Side-chain changes in a minibinder against a halobacterial BolA family protein

The surface covered by this binder was a helical patch on a BolA family protein from Halobacteria, together with the neighboring strands and loops. It mixed aliphatic and aromatic side chains with charged ones. The binder was a helical miniprotein of 94 residues.

Target sequence: MDSAEVEAQIESEIPDATATVSLPRTPDENHEDSHFAAVIVSPAFENKSLVEQHELVYDALGDAMTTEIHALEMKTYTPDEYDQTASVE

Starting binder sequence: SRKARLMRKLQDAKNQLAELQTIKDKLVKQTPASNTKKLKRLQFVGDFLKGFKASVARLMADPDNIKEIADTIPAIQQLIKELSAILDKLAAQN

The two are predicted to dock like this:
């Protein structure tokens, strides 16, 4: 599973989501194709705790979290939260 | 200094995640295979631990990226607190 496939699965399962998935460079593990970092923005995260937001992403990825993804770093945002991060200098 | 304070917070998070990993692994070993609901919750905790351990390691490897470290630490601390509460509740079920 590559970054584009992870993006597509998150975006297909979470309403109105935008996912940007990359491979973080860590020299320690050599798991470059199975260790991902994601930034996910969706109104579905509104009024949810951070754990609940991350559970939505894990649920969206389903069995891939067990079989294909070794580790997923993530930051989840509502659209309003993400807009504030983009406007901060 | 701000950099030193942030690095101490990252080291504390690393240590806390390792403690939570130990607790999660113990609970998995103590949970019968028939208790699928509890095992599913423990799997989610495991997924969280893998992701946040990787995030802390990446941030510690680039200590000059002060803005990202500072922006990320509150979320890491909050999720550690929430995971600890989840594990406490699951431990009480034994």
């Amino acid at each position: 599973m590559d970054s584009a496939e992870v993006e597509a699965q998150i975006e297909s399962e979470i309403p109105d989501a935008t996912a940007t998935v990359s491979l973080p460079r860590t020299p320690d593990e050599n798991h470059e194709d199975s260790h991902f970092a994601a930034v996910i923005v969706s109104p579905a995260f509104e009024n949810k705790s951070l754990v609940e937001q991350h559970e939505l992403v894990y649920d969206a990825l389903g069995d891939a979290m067990t079989t294909e993804i070794h580790a997923l770093e993530m930051k989840t945002y509502t659209p309003d939260e993400y807009d504030q991060t983009a406007s901060v200098e | 200094s701000r950099k030193a304070r942030l690095m101490r917070k990252l080291q504390d998070a690393k240590n806390q995640l390792a403690e939570l990993q130990t607790i999660k692994d113990k609970l998995v070993k103590q949970t019968p295979a028939s208790n699928t609901k509890k095992l599913k919750r423990l799997q989610f905790v495991g997924d969280f631990l893998k992701g946040f351990k990787a995030s802390v390691a990446r941030l510690m490897a680039d200590p000059d990226n002060i803005k990202e470290i500072a922006d990320t630490i509150p979320a890491i601390q909050q999720l550690i607190k929430e995971l600890s509460a989840i594990l406490d509740k699951l431990a009480a079920q034994n």

All structures here were computed, and every statement about binding is a prediction from a modeled interface rather than a measurement.

The binder's second helix ran from V51, H54, E55 and Y58 on the target's helical patch to H35, A71 and E73 on its strands. The third helix met target L50, V51 and K75. Each mutant was compared with the parent sequence, meaning the best design up to that point.

The first mutant combined R58E and T72S. Binder R58, in the second helix, had formed a salt bridge with target E73, and T72, in the third, a hydrogen bond with target K75. Should both changes be made, the prediction ran, recognition of the target would deteriorate sharply. The mutant could not be placed reliably. A glutamate facing E73 would plausibly turn attraction into repulsion, although its effect was not separated from that of T72S.

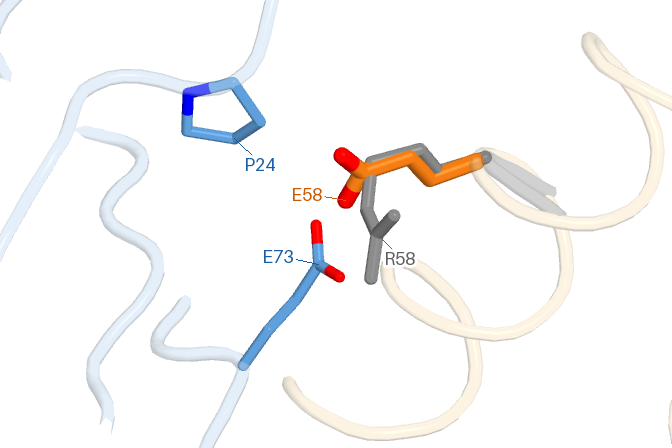
R58E is laid onto the parent's pose near target P24 and E73, with the old side chain gray, the new one orange and target residues blue. Throughout, dashed lines are the polar contacts of just the one model drawn; a bond that most other predictions lack is treated as absent in the text.

The next mutant paired F44R with T72S. Binder F44, in the second helix, had rested against target E55, while T72 bonded to target K75. The pair yielded a binder predicted to grip less firmly than the parent sequence. No dependable binding arrangement emerged, so contacts could not explain the loss.

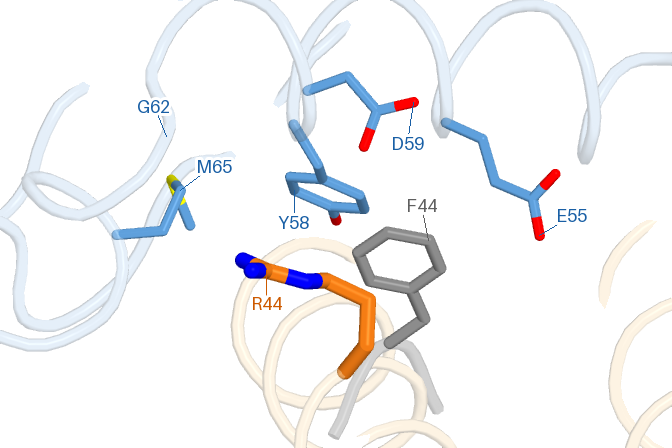
F44R is overlaid on the parent's pose beside target E55, Y58 and D59.

Q43T changed a second-helix glutamine that had hydrogen-bonded to target T66. From what the model said, it likely had little effect on binding, and the parent sequence was kept. The shorter threonine made no lasting contact, which suggested that the bond had contributed little.

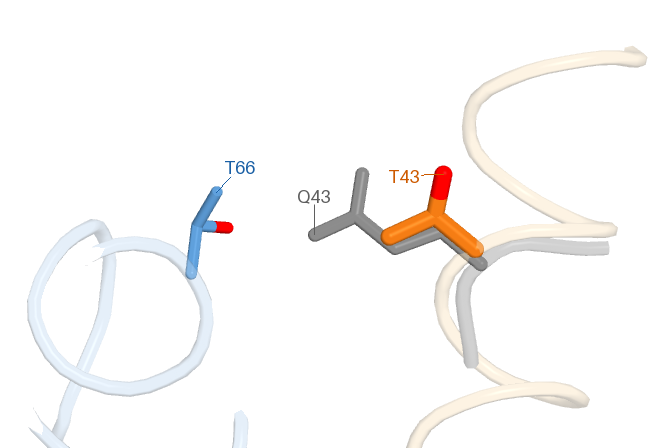
Q43T is shown with target T66.

F44H and F52G replaced two second-helix phenylalanines, which had lain against target E55 and H54, respectively. The expected effect on affinity was strongly detrimental, and the modeled complex was uncertain. Glycine removes a packing surface and tends to destabilize helices, while histidine is more polar than phenylalanine, so either change could have contributed.

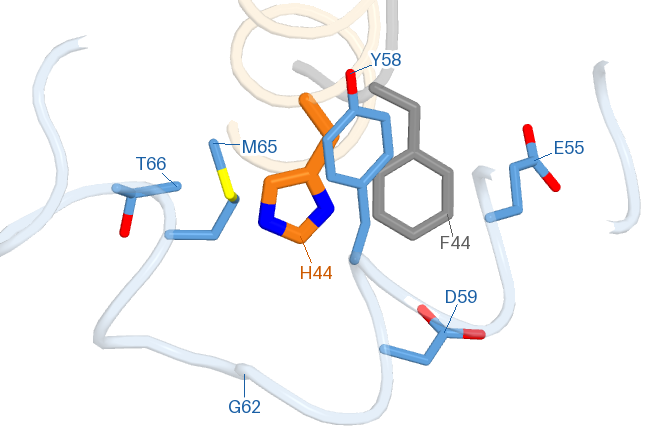
F44H is shown among target E55, Y58, D59 and M65.

F44H was then combined with E82Y. Binder F44 had touched target E55, and E82, in the third helix, had leaned on target V51 and hydrogen-bonded to its backbone. In this binder, the pair greatly reduced predicted binding, leaving no trustworthy placement. A bulky tyrosine may have been unable to reproduce the carboxylate's backbone bond, but neither change was tested alone.

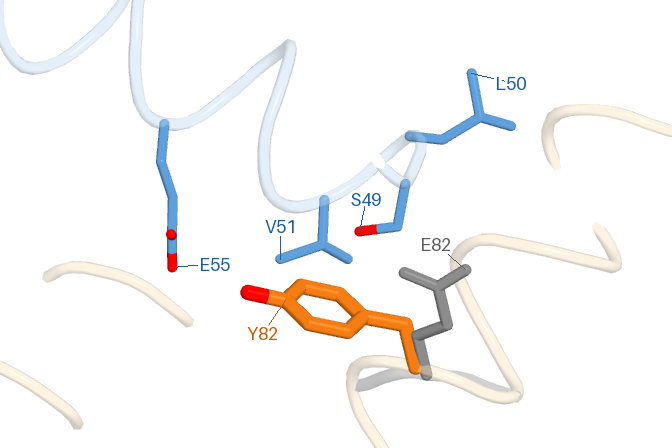
E82Y is superimposed on the parent's pose near target S49, L50, V51 and E55.

F48M altered the second-helix residue seated against target V51, H54, E55 and Y58. Should this change be made, recognition was predicted to improve greatly, and the mutant became the parent sequence. Methionine touched the same residues. Elsewhere, binder R58 reached target P24, and binder E82 gained hydrogen bonds to target S49 and the L50 backbone. Binder Q43, A54 and L79 lost their respective contacts with target T66, E73 and V51. A flexible hydrophobic chain probably fitted this site better than a rigid ring, letting both helices settle differently.

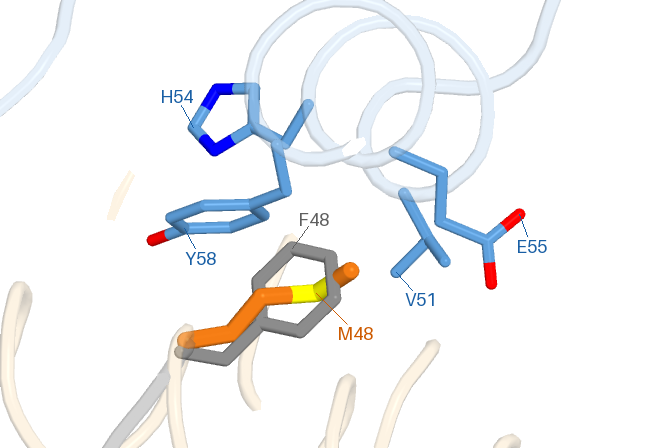
F48M is shown against target V51, H54, E55 and Y58.

A54N enlarged a second-helix alanine that had only grazed target H35, A71 and E73. It yielded a binder expected to hold the target less firmly than the parent sequence, which now carried M48. Asparagine pressed against E73, and binder R58 lost its close packing with that residue. The larger side chain may have crowded the arginine's approach.

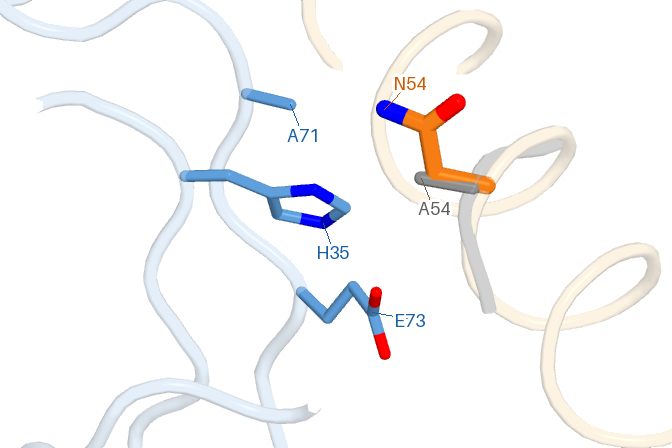
A54N is shown beside target H35, A71 and E73.

R58S removed the arginine that had lain along target P24, R25 and E73 and formed the salt bridge to E73. According to the model, it likely diminished binding. Serine hydrogen-bonded to E73, and binder A54 moved against that residue too. These contacts apparently could not replace the positive charge and the reach to the target loop.

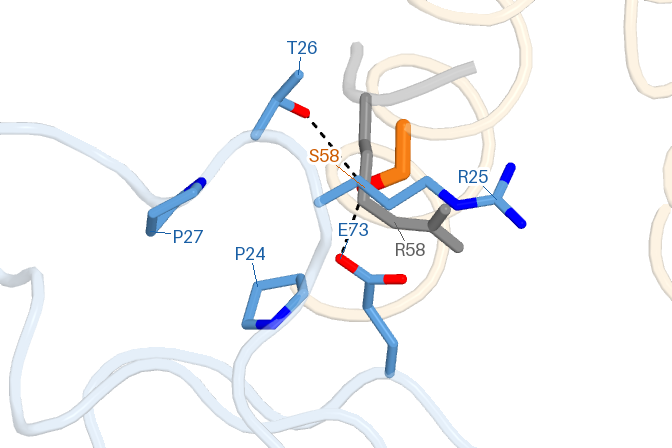
R58S is shown with target E73 and the loop from P24 to P27.

F44V and R58N came together. In this parent sequence, F44 had touched target E55, Y58 and D59, while R58 spanned the target loop and E73. The computed effect on affinity was detrimental. Valine retained only E55, asparagine hydrogen-bonded to E73 and the backbone of target R25, and binder A54 again met E73. Both the smaller packing surface and the missing salt bridge were plausible causes.

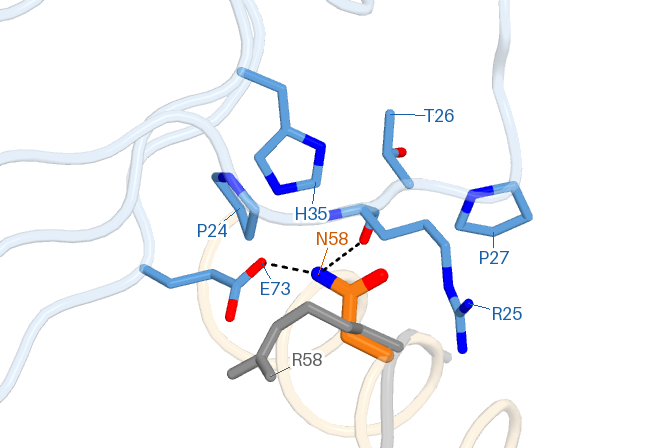
R58N is shown near target R25, H35 and E73.

R58M put a long, uncharged side chain in place of the arginine linking target P24, R25 and E73. In this binder, the change reduced modeled binding. Methionine lay along target P24, R25 and T26 but left E73, which binder A54 now touched. Serine had kept E73 without the loop, and methionine the loop without E73. Arginine's advantage therefore seemed to lie in reaching both while supplying a complementary charge.

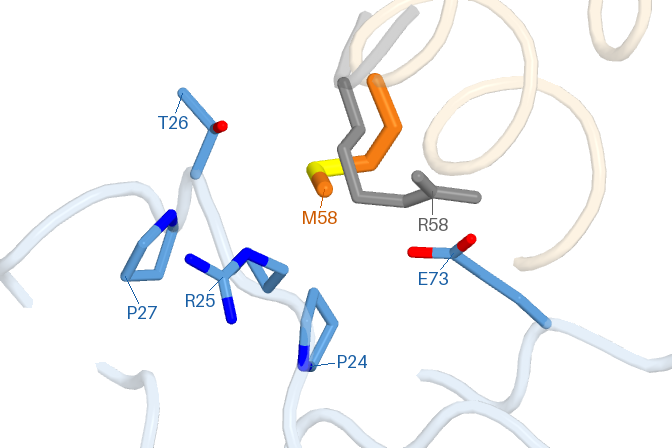
R58M is shown alongside target P24, R25, T26 and E73.

M48N was paired with A75D. Binder M48 had sat against target V51, H54, E55 and Y58, and A75, in the third helix, had brushed target L50. Should both be made, recognition was expected to deteriorate. Asparagine hydrogen-bonded to H54 and kept Y58 through packing and a backbone bond, while aspartate remained at the fringe of L50. Binder F44 gained target V51, but binder L79 lost L50, and L83 and I86 lost V51. Polar groups probably suited this hydrophobic patch poorly, though the share of each change was unknown.

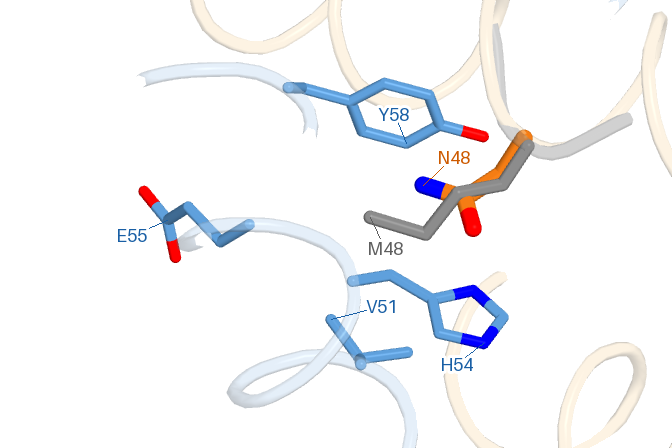
M48N is shown facing target V51, H54, E55 and Y58.

A57M lengthened a second-helix alanine that had made only glancing contact with target P27. It yielded a binder predicted to grip about as firmly as the parent sequence, and was not carried forward. Methionine likewise just skimmed P27, suggesting a position at the rim of the interface.

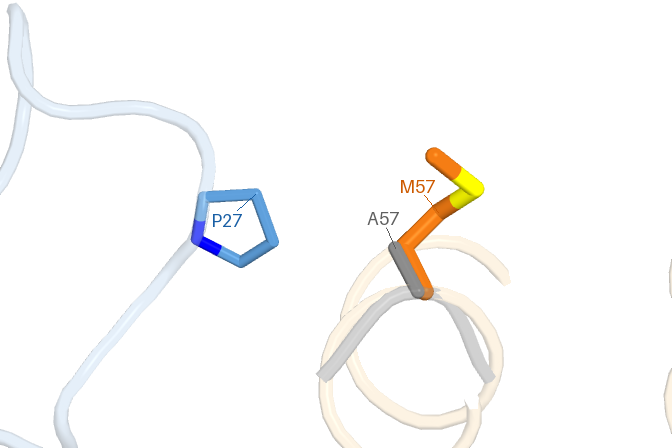
A57M is shown next to target P27.

M48L exchanged the methionine lying against target V51, H54, E55 and Y58 for a branched side chain. From what the model said, binding likely stayed about the same, and M48 was retained. Leucine kept all those partners except E55, and binder F44 picked up V51. The site thus appeared to favor a nonaromatic hydrophobic residue, with no special need for sulfur.

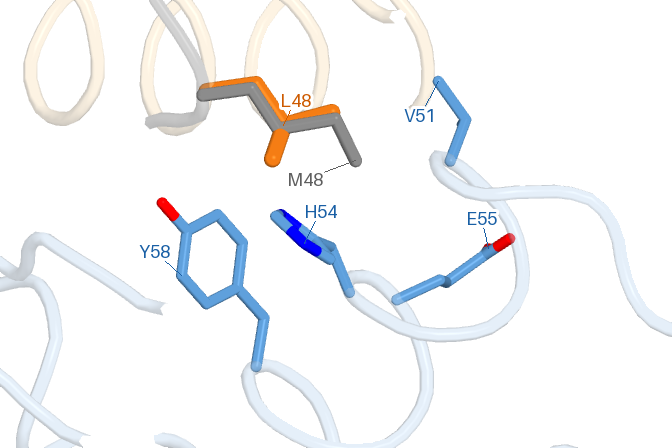
M48L is shown among target V51, H54, E55 and Y58.

A54E placed an acid where alanine had lightly touched target H35, A71 and E73. The predicted effect on affinity was detrimental. Glutamate lay against E73, bringing like charges together. Since neutral asparagine had also fared poorly here, size probably mattered in addition to any repulsion.

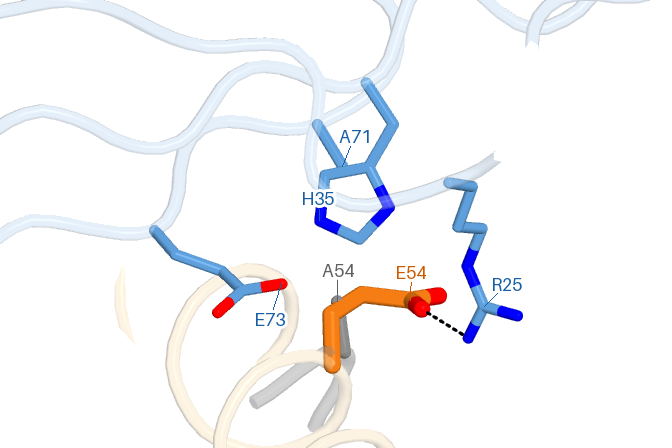
A54E is shown with target R25, H35, A71 and E73.

M48H and A54F changed both the methionine on the target's helical patch and the alanine at the edge of its strands. In this binder, the pair sharply reduced predicted binding. Histidine kept target H54 and Y58 but lost V51 and E55. Phenylalanine covered target H35, A71 and E73, while binder R58 lost its packing against target P24 and E73. Neither change was isolated, but the result was consistent with a polar ring fitting poorly at position 48 and bulk at 54 displacing the arginine.

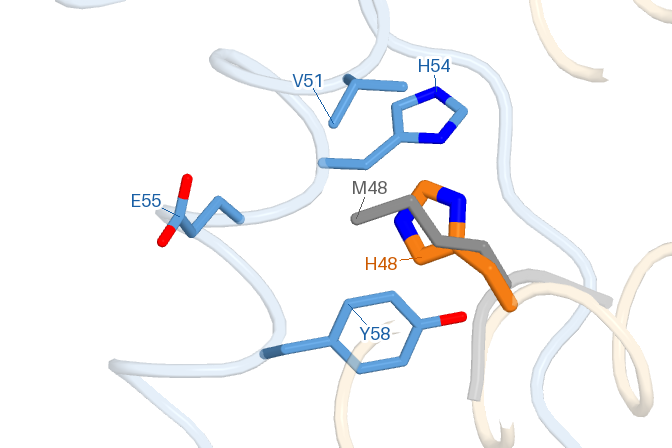
M48H is shown beside target V51, H54, E55 and Y58.

D47F was combined with I86H. Binder D47, in the second helix, had touched target Y58 and shared a backbone hydrogen bond with it, and I86, in the third, had rested on target V51. Should both be made, recognition was predicted to improve, and this mutant became the parent sequence. Phenylalanine spread across target Y58, M65 and T66, whereas histidine only brushed V51 and E55. Binder M48 gained a backbone hydrogen bond with Y58, and binder E82 settled against target S49. Burial of the new ring was a plausible source of the gain, but a contribution from I86H could not be excluded.

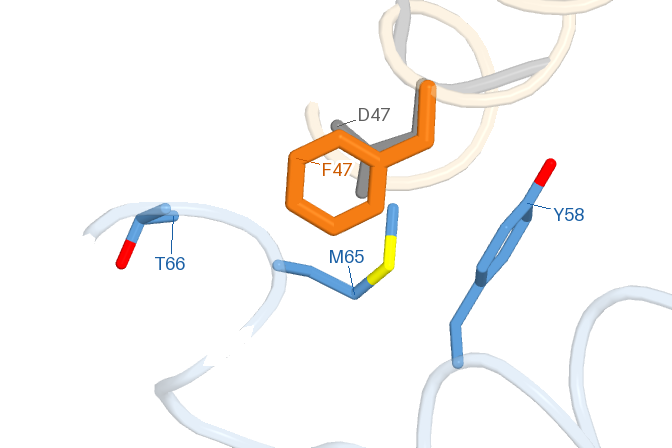
D47F is shown with target Y58, M65 and T66.

E68D and L83K both lay in the third helix, where E68 had scarcely reached target K75 and L83 had nestled against target V51. Together they yielded a binder predicted to grip far less firmly than the parent sequence, with no reliable position on the target. A charged lysine against the nonpolar valine seemed the likelier cause, although the two changes were not separated.

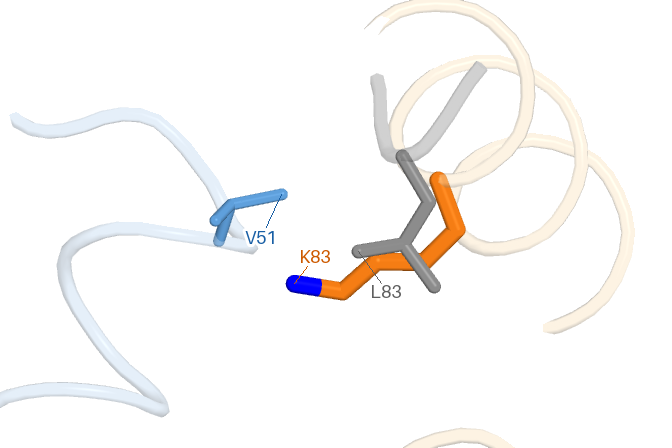
L83K is shown near target V51.

The best design overall carried D47F, F48M and I86H. Its interface was modeled with confidence, and it was predicted to bind far better than the starting design.

Final binder sequence: SRKARLMRKLQDAKNQLAELQTIKDKLVKQTPASNTKKLKRLQFVGFMLKGFKASVARLMADPDNIKEIADTIPAIQQLIKELSAHLDKLAAQN

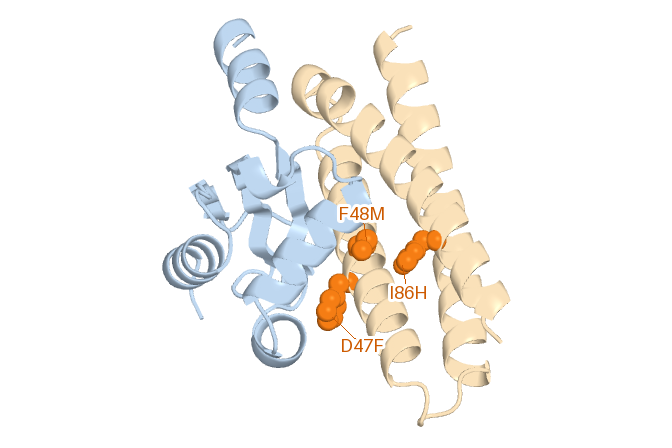
The whole final complex is shown with the target pale blue, the binder pale orange and the side chains that differ from the start as orange spheres.

For this target, the predictions favored a hydrophobic center with polar contacts around it. The clearest preference was for methionine or leucine at binder position 48, against target V51, H54 and Y58. In the best design, binder F44, F47 and F52 flanked that center, with F47 supported only in combination with H86. Binder L79 and L83 covered target L50 and V51, and E82 hydrogen-bonded to the backbone of both. Binder K40, K50, S55 and T72 added polar links to target D59, H70, E73 and K75, respectively.

Toward the strands, the predictions favored arginine at position 58 to pair with target E73, and a small alanine at 54 to leave it room. Positions 43 and 57 tolerated the changes tried. The predictions argued against phenylalanine at 48, larger side chains at 54 and replacing the arginine at 58. Less directly, through paired changes, they also argued against polar or charged residues at 48, 75 and 83, and against giving up F44, F52 or E82.